# Designing a minibinder against a bacterial carbonic anhydrase

The binder covers a patch of a bacterial carbonic anhydrase assembled from short helices, loops and nearby strands. One part offers exposed phenylalanine and leucine side chains, while another brings a basic loop next to an acidic turn. The binder has 94 residues and faces this surface mainly with its first two helices.

Target sequence: MPEIIPVNFRSDILPEYRGTSVESLLEYHNLGRAIGTMPAPQMLIGMCMDSRKSLRIPNDFAFVLRTAGANMRDNEFRISYAIAVGGVRTIVLIAHTDCGMARLEQSREKFIEGLMGAAGWDESRAVKHFEESAPKFGMRDEVEFVLREAARLRAIYPRINVVPLLYRVEDDLLYQLKA

Starting binder: SENYENLTPEEKEEYKEEVLRMIERYLREYRDLRDQLRNNPGLSIQQRIYLIEKMKSAVIRLKRALKALAKFVKGGKKTALKIFAALVKKYILN

Computed backbone of the complex, before any changes:
Amino acid sequence: MPEIIPVNFRSDILPEYRGTSVESLLEYHNLGRAIGTMPAPQMLIGMCMDSRKSLRIPNDFAFVLRTAGANMRDNEFRISYAIAVGGVRTIVLIAHTDCGMARLEQSREKFIEGLMGAAGWDESRAVKHFEESAPKFGMRDEVEFVLREAARLRAIYPRINVVPLLYRVEDDLLYQLKA
Amino acid sequence: SENYENLTPEEKEEYKEEVLRMIERYLREYRDLRDQLRNNPGLSIQQRIYLIEKMKSAVIRLKRALKALAKFVKGGKKTALKIFAALVKKYILN
């Protein structure tokens, strides 16, 4: 079972993150510590488009990709660009609690009816779209998924530091994850 | 998994200062959210719910920070509550 490790004090930050931009993010968001101006983005952040996330990121600190549940599927060119042109060497993936992708089947009817009513799709198109997309984006558990997604990205980009974190919408704090 | 009992007086003071900064930050956030509700009568129901939920999140963080403050001040919970009440007066009631 993965361990979820809070950051209430600087001393809670895992040793592997100390002295890195990951420490800076945790200190800024959780602990309210100021971060000096950076000449370039320090990381790429992949996180859910869910608007309940009030993640604080200093100006110019990071490239940000908003996705479905921090799933980076189909973003490979953007990630490669951030590494190759943007100079990024760290990717932070931020899962969040109460993610709609963890309960996607519960939204099947609303998804289908919503596309029909709001976008003018016929039923067969909306059903096909849901059935083809749901296996790609659905997940059982937010924490287990983000750990697996981090491993997937490490396999694609073997020299890049890929760090999974959890955001709890209940307290708006970041948590560290250890497999 | 820190052993707080083995902290030096200097380390305990540093942790206390960290907790106080967090409390002040969370009180300012709570106040700003409250002011958004007060100053924007045209907000939709969904927008109001969002602000209220963020205020609840700030209260959760404040409760945790207050509990932590009690560990690092010499008067324990009583002293922590007095400090907290003064900060509430400064940021919320002022």

All structures and binding outcomes here come from prediction, not measurement. Each mutant is made from the running best and compared with it, beginning with the starting binder.

## 1. E18W and F72M

With E18W in helix 1 and F72M in helix 2, computed binding goes down sharply. Binder E18 only grazes target F9, R10 and R33, while binder F72 rests against target F9. The mutant cannot be placed reliably on the target. Added bulk at 18 or the loss of the ring at 72 could be responsible. Neither substitution is kept.

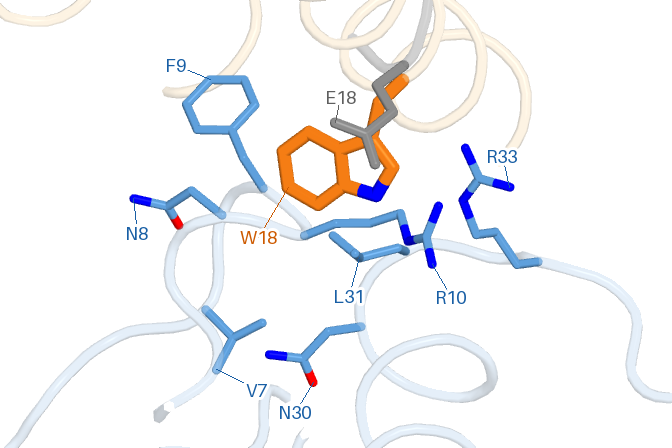
E18W overlaid on the earlier pose near target F9, R10 and R33, with the old side chain gray, the new one orange and target residues blue. Only one of the repeated predictions is pictured each time, with dashes for its possible hydrogen bonds; the text goes by what most predictions agree on, which may be fewer bonds.

## 2. R61F

R61F, in helix 2, is predicted to be strongly deleterious. The arginine forms a salt bridge with target D172, hydrogen-bonds to the backbone of target D171, and lies against target D171 and L173. Phenylalanine supplies neither charge nor a hydrogen-bond donor, which may explain why no convincing complex emerges. R61 stays.

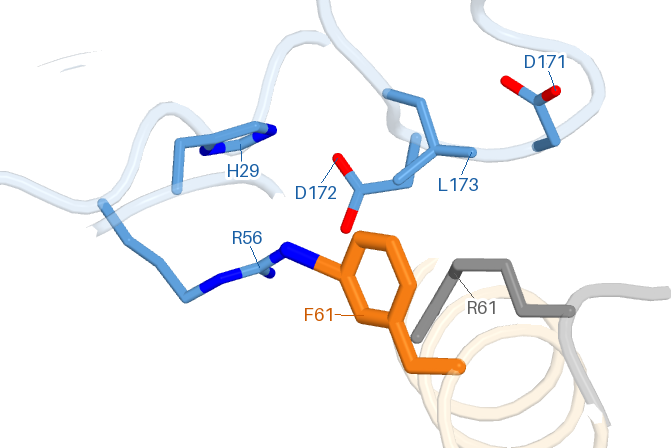
R61F beside target D171, D172 and L173.

## 3. E14D and E18K

The helix 1 pair E14D and E18K ranks far lower and is dropped. Binder E14 has no stable target contact and E18 only marginal ones, yet the mutant's placement becomes uncertain. Lysine at 18 might be repelled by target R10 and R33, but its effect cannot be separated from that of E14D.

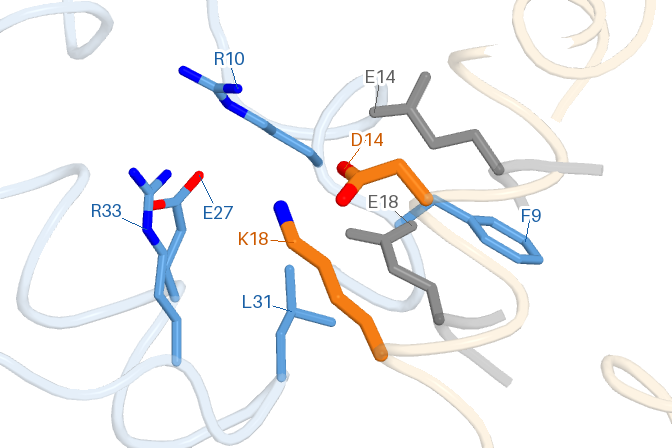
E18K and E14D, with target F9, R10 and R33.

## 4. S57R

S57R, in helix 2, is predicted to impair binding. The serine hydrogen-bonds to target D172 and the backbone of target E170 and D171. Arginine instead bonds to the backbone of target R52 and V169, lies along the acidic turn, and forms a salt bridge with target D172.

These contacts look attractive, but binder K54 loses its packing against target D172. The longer side chain may be crowding a useful neighbour. S57 is retained.

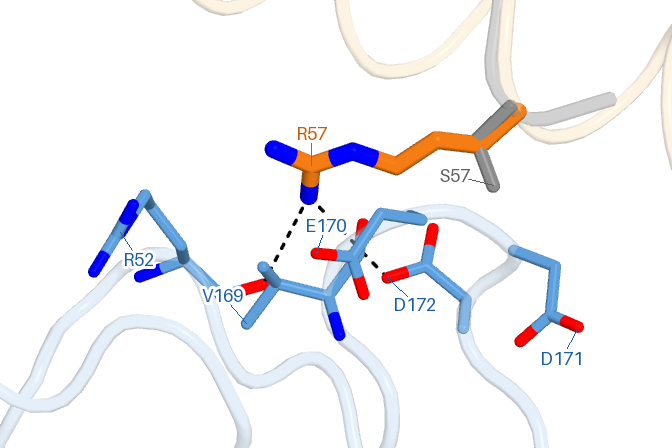
S57R among target R52 and V169 to D172.

## 5. R61Y

R61Y sends computed binding far down, and the running best is unchanged. No dependable bound arrangement is found. Tyrosine can donate a hydrogen bond, yet fares poorly as phenylalanine does, suggesting that target D171 and D172 favor arginine's charge or flexible reach.

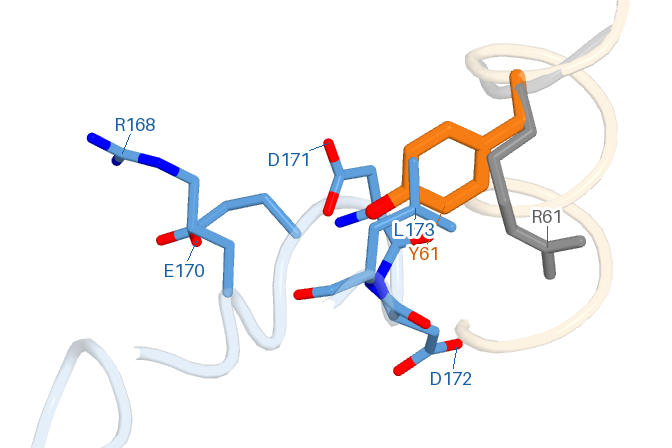
R61Y overlaid on the earlier pose, near target D171, D172 and L173.

## 6. M22K

M22K, in helix 1, is predicted to improve binding and becomes the running best. Methionine rests on target L31. Lysine preserves that contact and adds a hydrogen bond to the backbone of target N8, while binder E18 now settles against target F9. Lysine plausibly suits this spot because its hydrocarbon stem can pack while its amine reaches a polar partner.

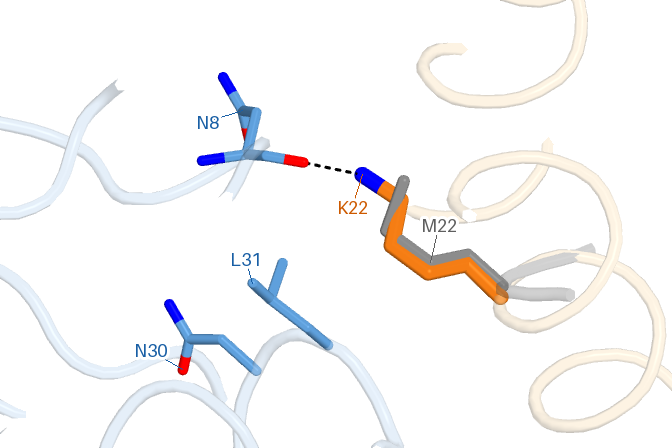
M22K with target N8, N30 and L31.

## 7. Y15K

With Y15K, in helix 1, computed binding goes up, and the substitution is carried forward. Both side chains lie against target F9 and hydrogen-bond to target S11. The contacts therefore do not explain the gain, although they show that this role needs no aromatic ring.

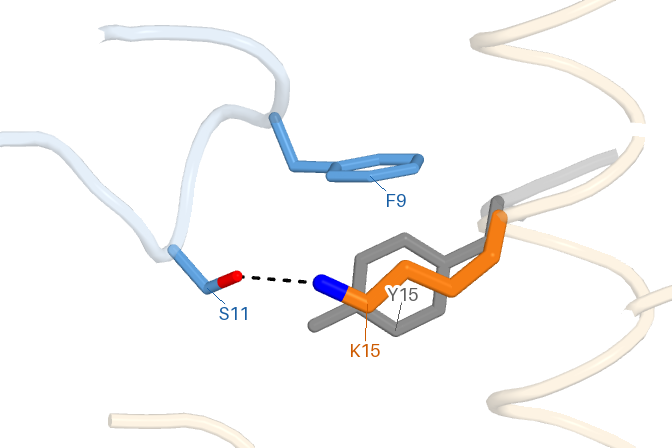
Y15K beside target F9 and S11.

## 8. E2K

E2K, in the binder's N-terminal loop, is predicted to be neutral. Glutamate only brushes target S11, and lysine finds no lasting partner. The position seems too peripheral for a charge reversal to matter, and E2 stays.

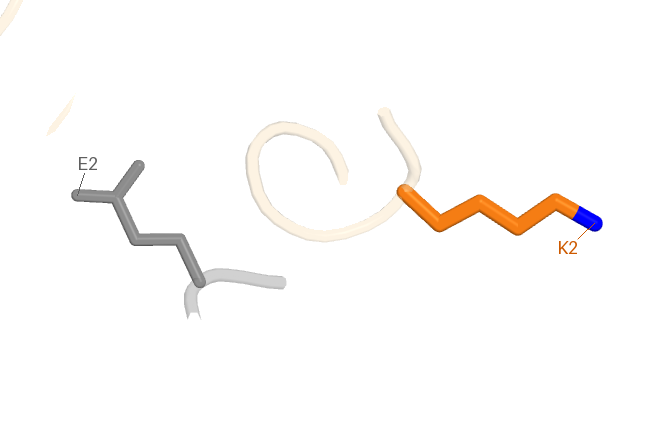
E2K with the old binder overlaid on the new pose and no target residue close enough to draw.

## 9. S57Y

The S57Y mutant ranks far lower and is discarded. In the running best, serine hydrogen-bonds along the backbone of target E170 to D172. With tyrosine, the model finds no reliable fit. Together with S57R, this suggests that the turn leaves little room for a large side chain.

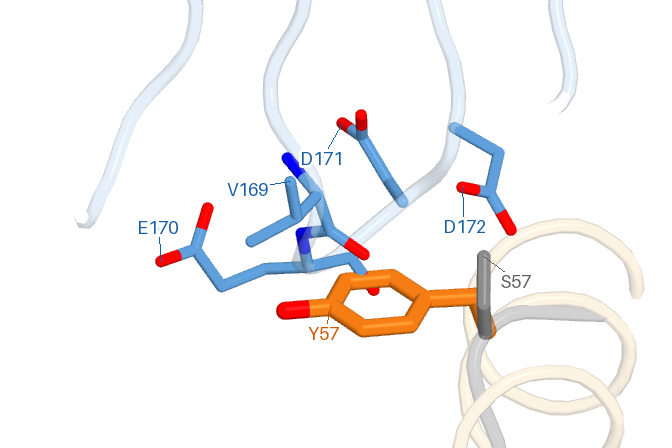
S57Y overlaid on the earlier pose, against target V169 to D172.

## 10. S57N and R61H

Together, S57N and R61H are predicted to impair binding severely, so neither is kept. Both original residues engage target D171 and D172, and the mutant has no trustworthy bound structure. Asparagine is larger than serine, and histidine is shorter than arginine and mostly uncharged. Either change could disrupt the hold on the turn.

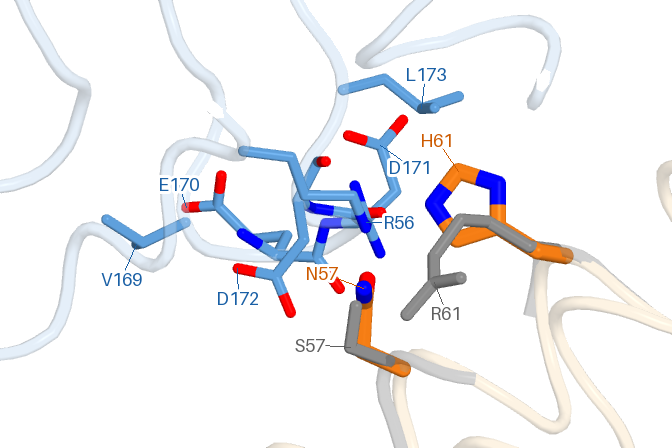
S57N and R61H overlaid on the earlier pose, near target R56 and V169 to L173.

## 11. L33Y and Y50W

L33Y in helix 1 and Y50W in helix 2 are jointly predicted to be beneficial, and both enter the running best. Binder L33 has no persistent contact, whereas Y33 lightly touches target S54. At binder position 50, a hydrogen bond to target S54 gives way to one with the backbone of target S51. The pair may fit this loop better, but neither substitution can be credited alone.

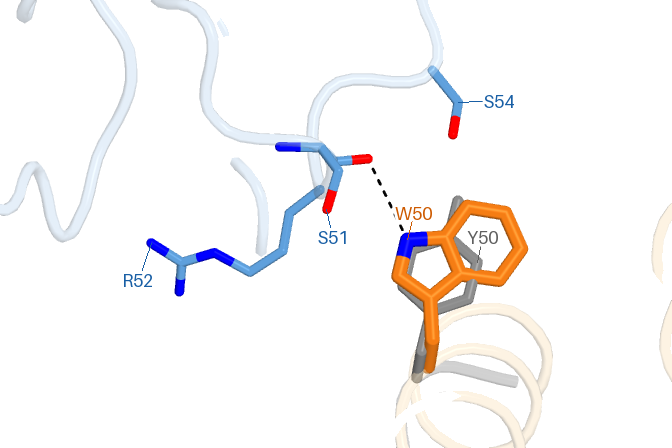
Y50W beside target S51, R52 and S54.

## 12. R25F and E29D

The mutant carrying R25F and E29D, both in helix 1, ranks higher and becomes the running best. Binder R25 hydrogen-bonds to the backbone of target Y28 and H29, but puts a positive charge near target R56. Phenylalanine gives up those bonds, keeps the packing against target G32 and R56, and adds target L31. Binder D29 preserves the salt bridge that E29 makes with target R56.

Less repulsion and more nonpolar contact could explain the gain, though the shorter acid may also contribute.

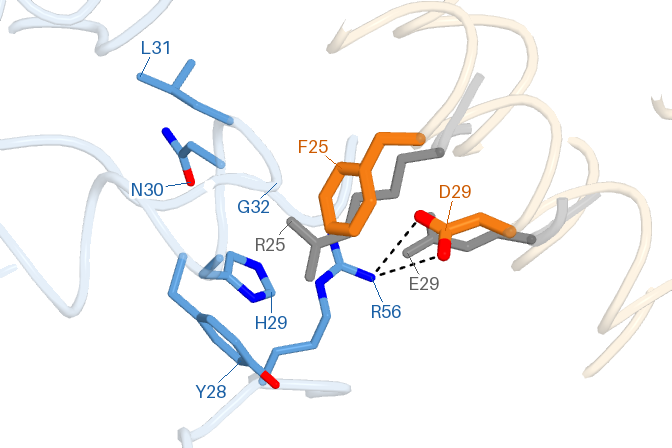
R25F and E29D with target Y28 to G32 and R56.

## 13. F25E

Computed binding goes down steeply with F25E, so F25 remains. The ring covers target L31, G32 and R56, while the glutamate mutant cannot be positioned with confidence. An acid might seem a natural partner for target R56, but this site appears to favor nonpolar packing. Glutamate could also repel binder D29, one helical turn away.

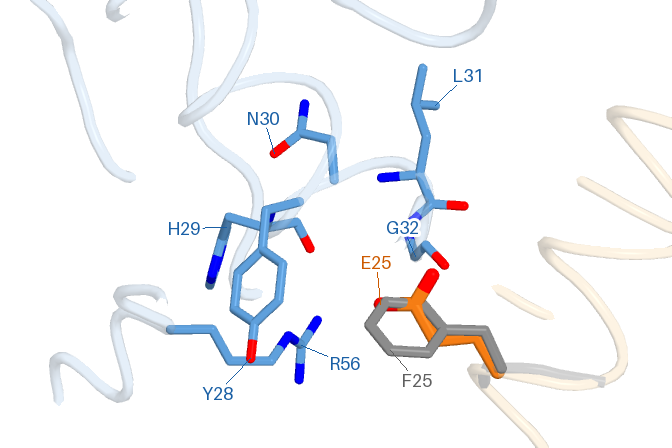
F25E overlaid on the earlier pose, near target L31, G32 and R56.

## 14. K22T

K22T leaves computed binding about level and is not adopted. Threonine loses the hydrogen bond to target N8 and scarcely reaches target L31. Elsewhere, binder S57 loses its bonds to the backbone of target D171 and D172 but gains packing against D172, and binder I60 meets target D171. These shifts may compensate, or the bond to target N8 may matter less than M22K suggests.

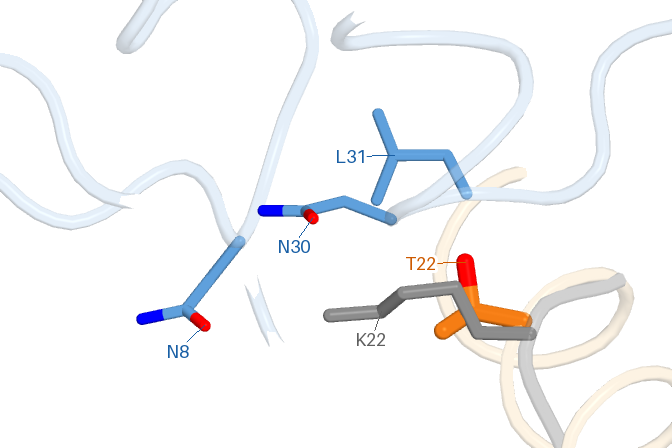
K22T with target N8, N30 and L31.

## 15. S57G

S57G is predicted to be neutral, and the running best keeps serine. Glycine loses the hydrogen bonds to target D171 and D172 and hardly contacts the turn. Meanwhile, binder K54 gains packing against target S54, and binder R61 regains a salt bridge with target D172 that the running best lacks. Given the results with larger residues, small size seems more important here than serine's hydroxyl.

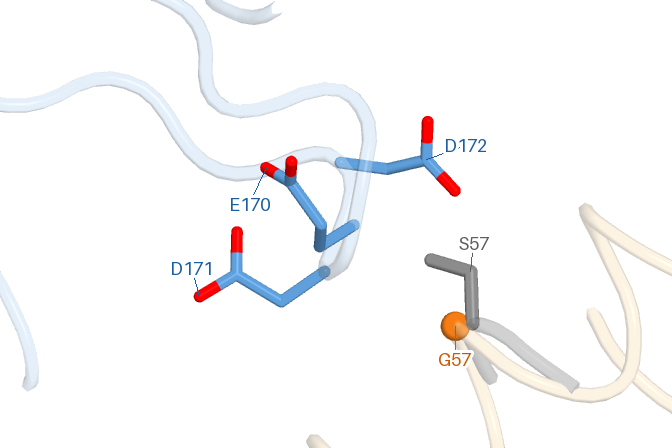
S57G beside target E170, D171 and D172.

## What this target wants from a binder

The best design overall is mutant 12, which carries Y15K, M22K, R25F, E29D, L33Y and Y50W. It ranks far higher than the start in predicted binding, and its interface is modelled with confidence.

Final binder: SENYENLTPEEKEEKKEEVLRKIEFYLRDYRDYRDQLRNNPGLSIQQRIWLIEKMKSAVIRLKRALKALAKFVKGGKKTALKIFAALVKKYILN

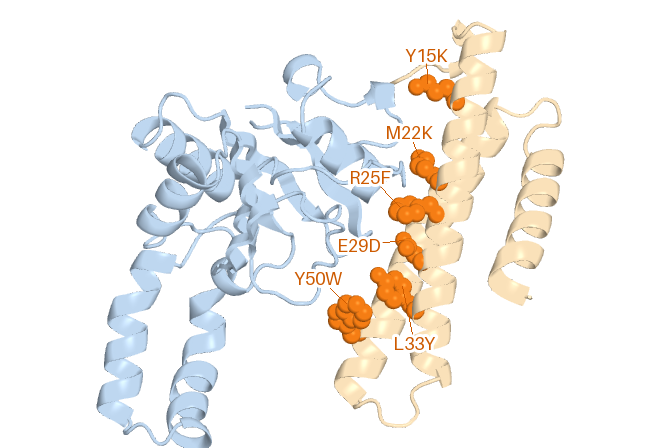
The final complex, with the target pale blue, the binder pale orange and side chains that differ from the start as orange spheres.

Around target F9, the predictions favor hydrocarbon contact, supplied by binder K15, E18, V19 and F72. Lysine is preferred to tyrosine at binder position 15 and to methionine at 22, where threonine does about as well. Near target L31, G32 and R56, the favored combination is phenylalanine at binder position 25 with aspartate at 29. Binder Y33 and W50 are favored as a pair beside target S51 to S54.

At the acidic turn, the predictions favor long, positive side chains around a small one. Binder K54 pairs with target D172, binder R64 pairs with target D171, and binder R61 bonds to that same residue's backbone. Of these three, only R61 is tested by substitution. Serine or glycine fits binder position 57.

The predictions argue against bulk at binder position 57, aromatic rings at 61 and glutamate at 25. They also suggest caution at 14, 18 and 72, although the evidence there comes only from paired substitutions.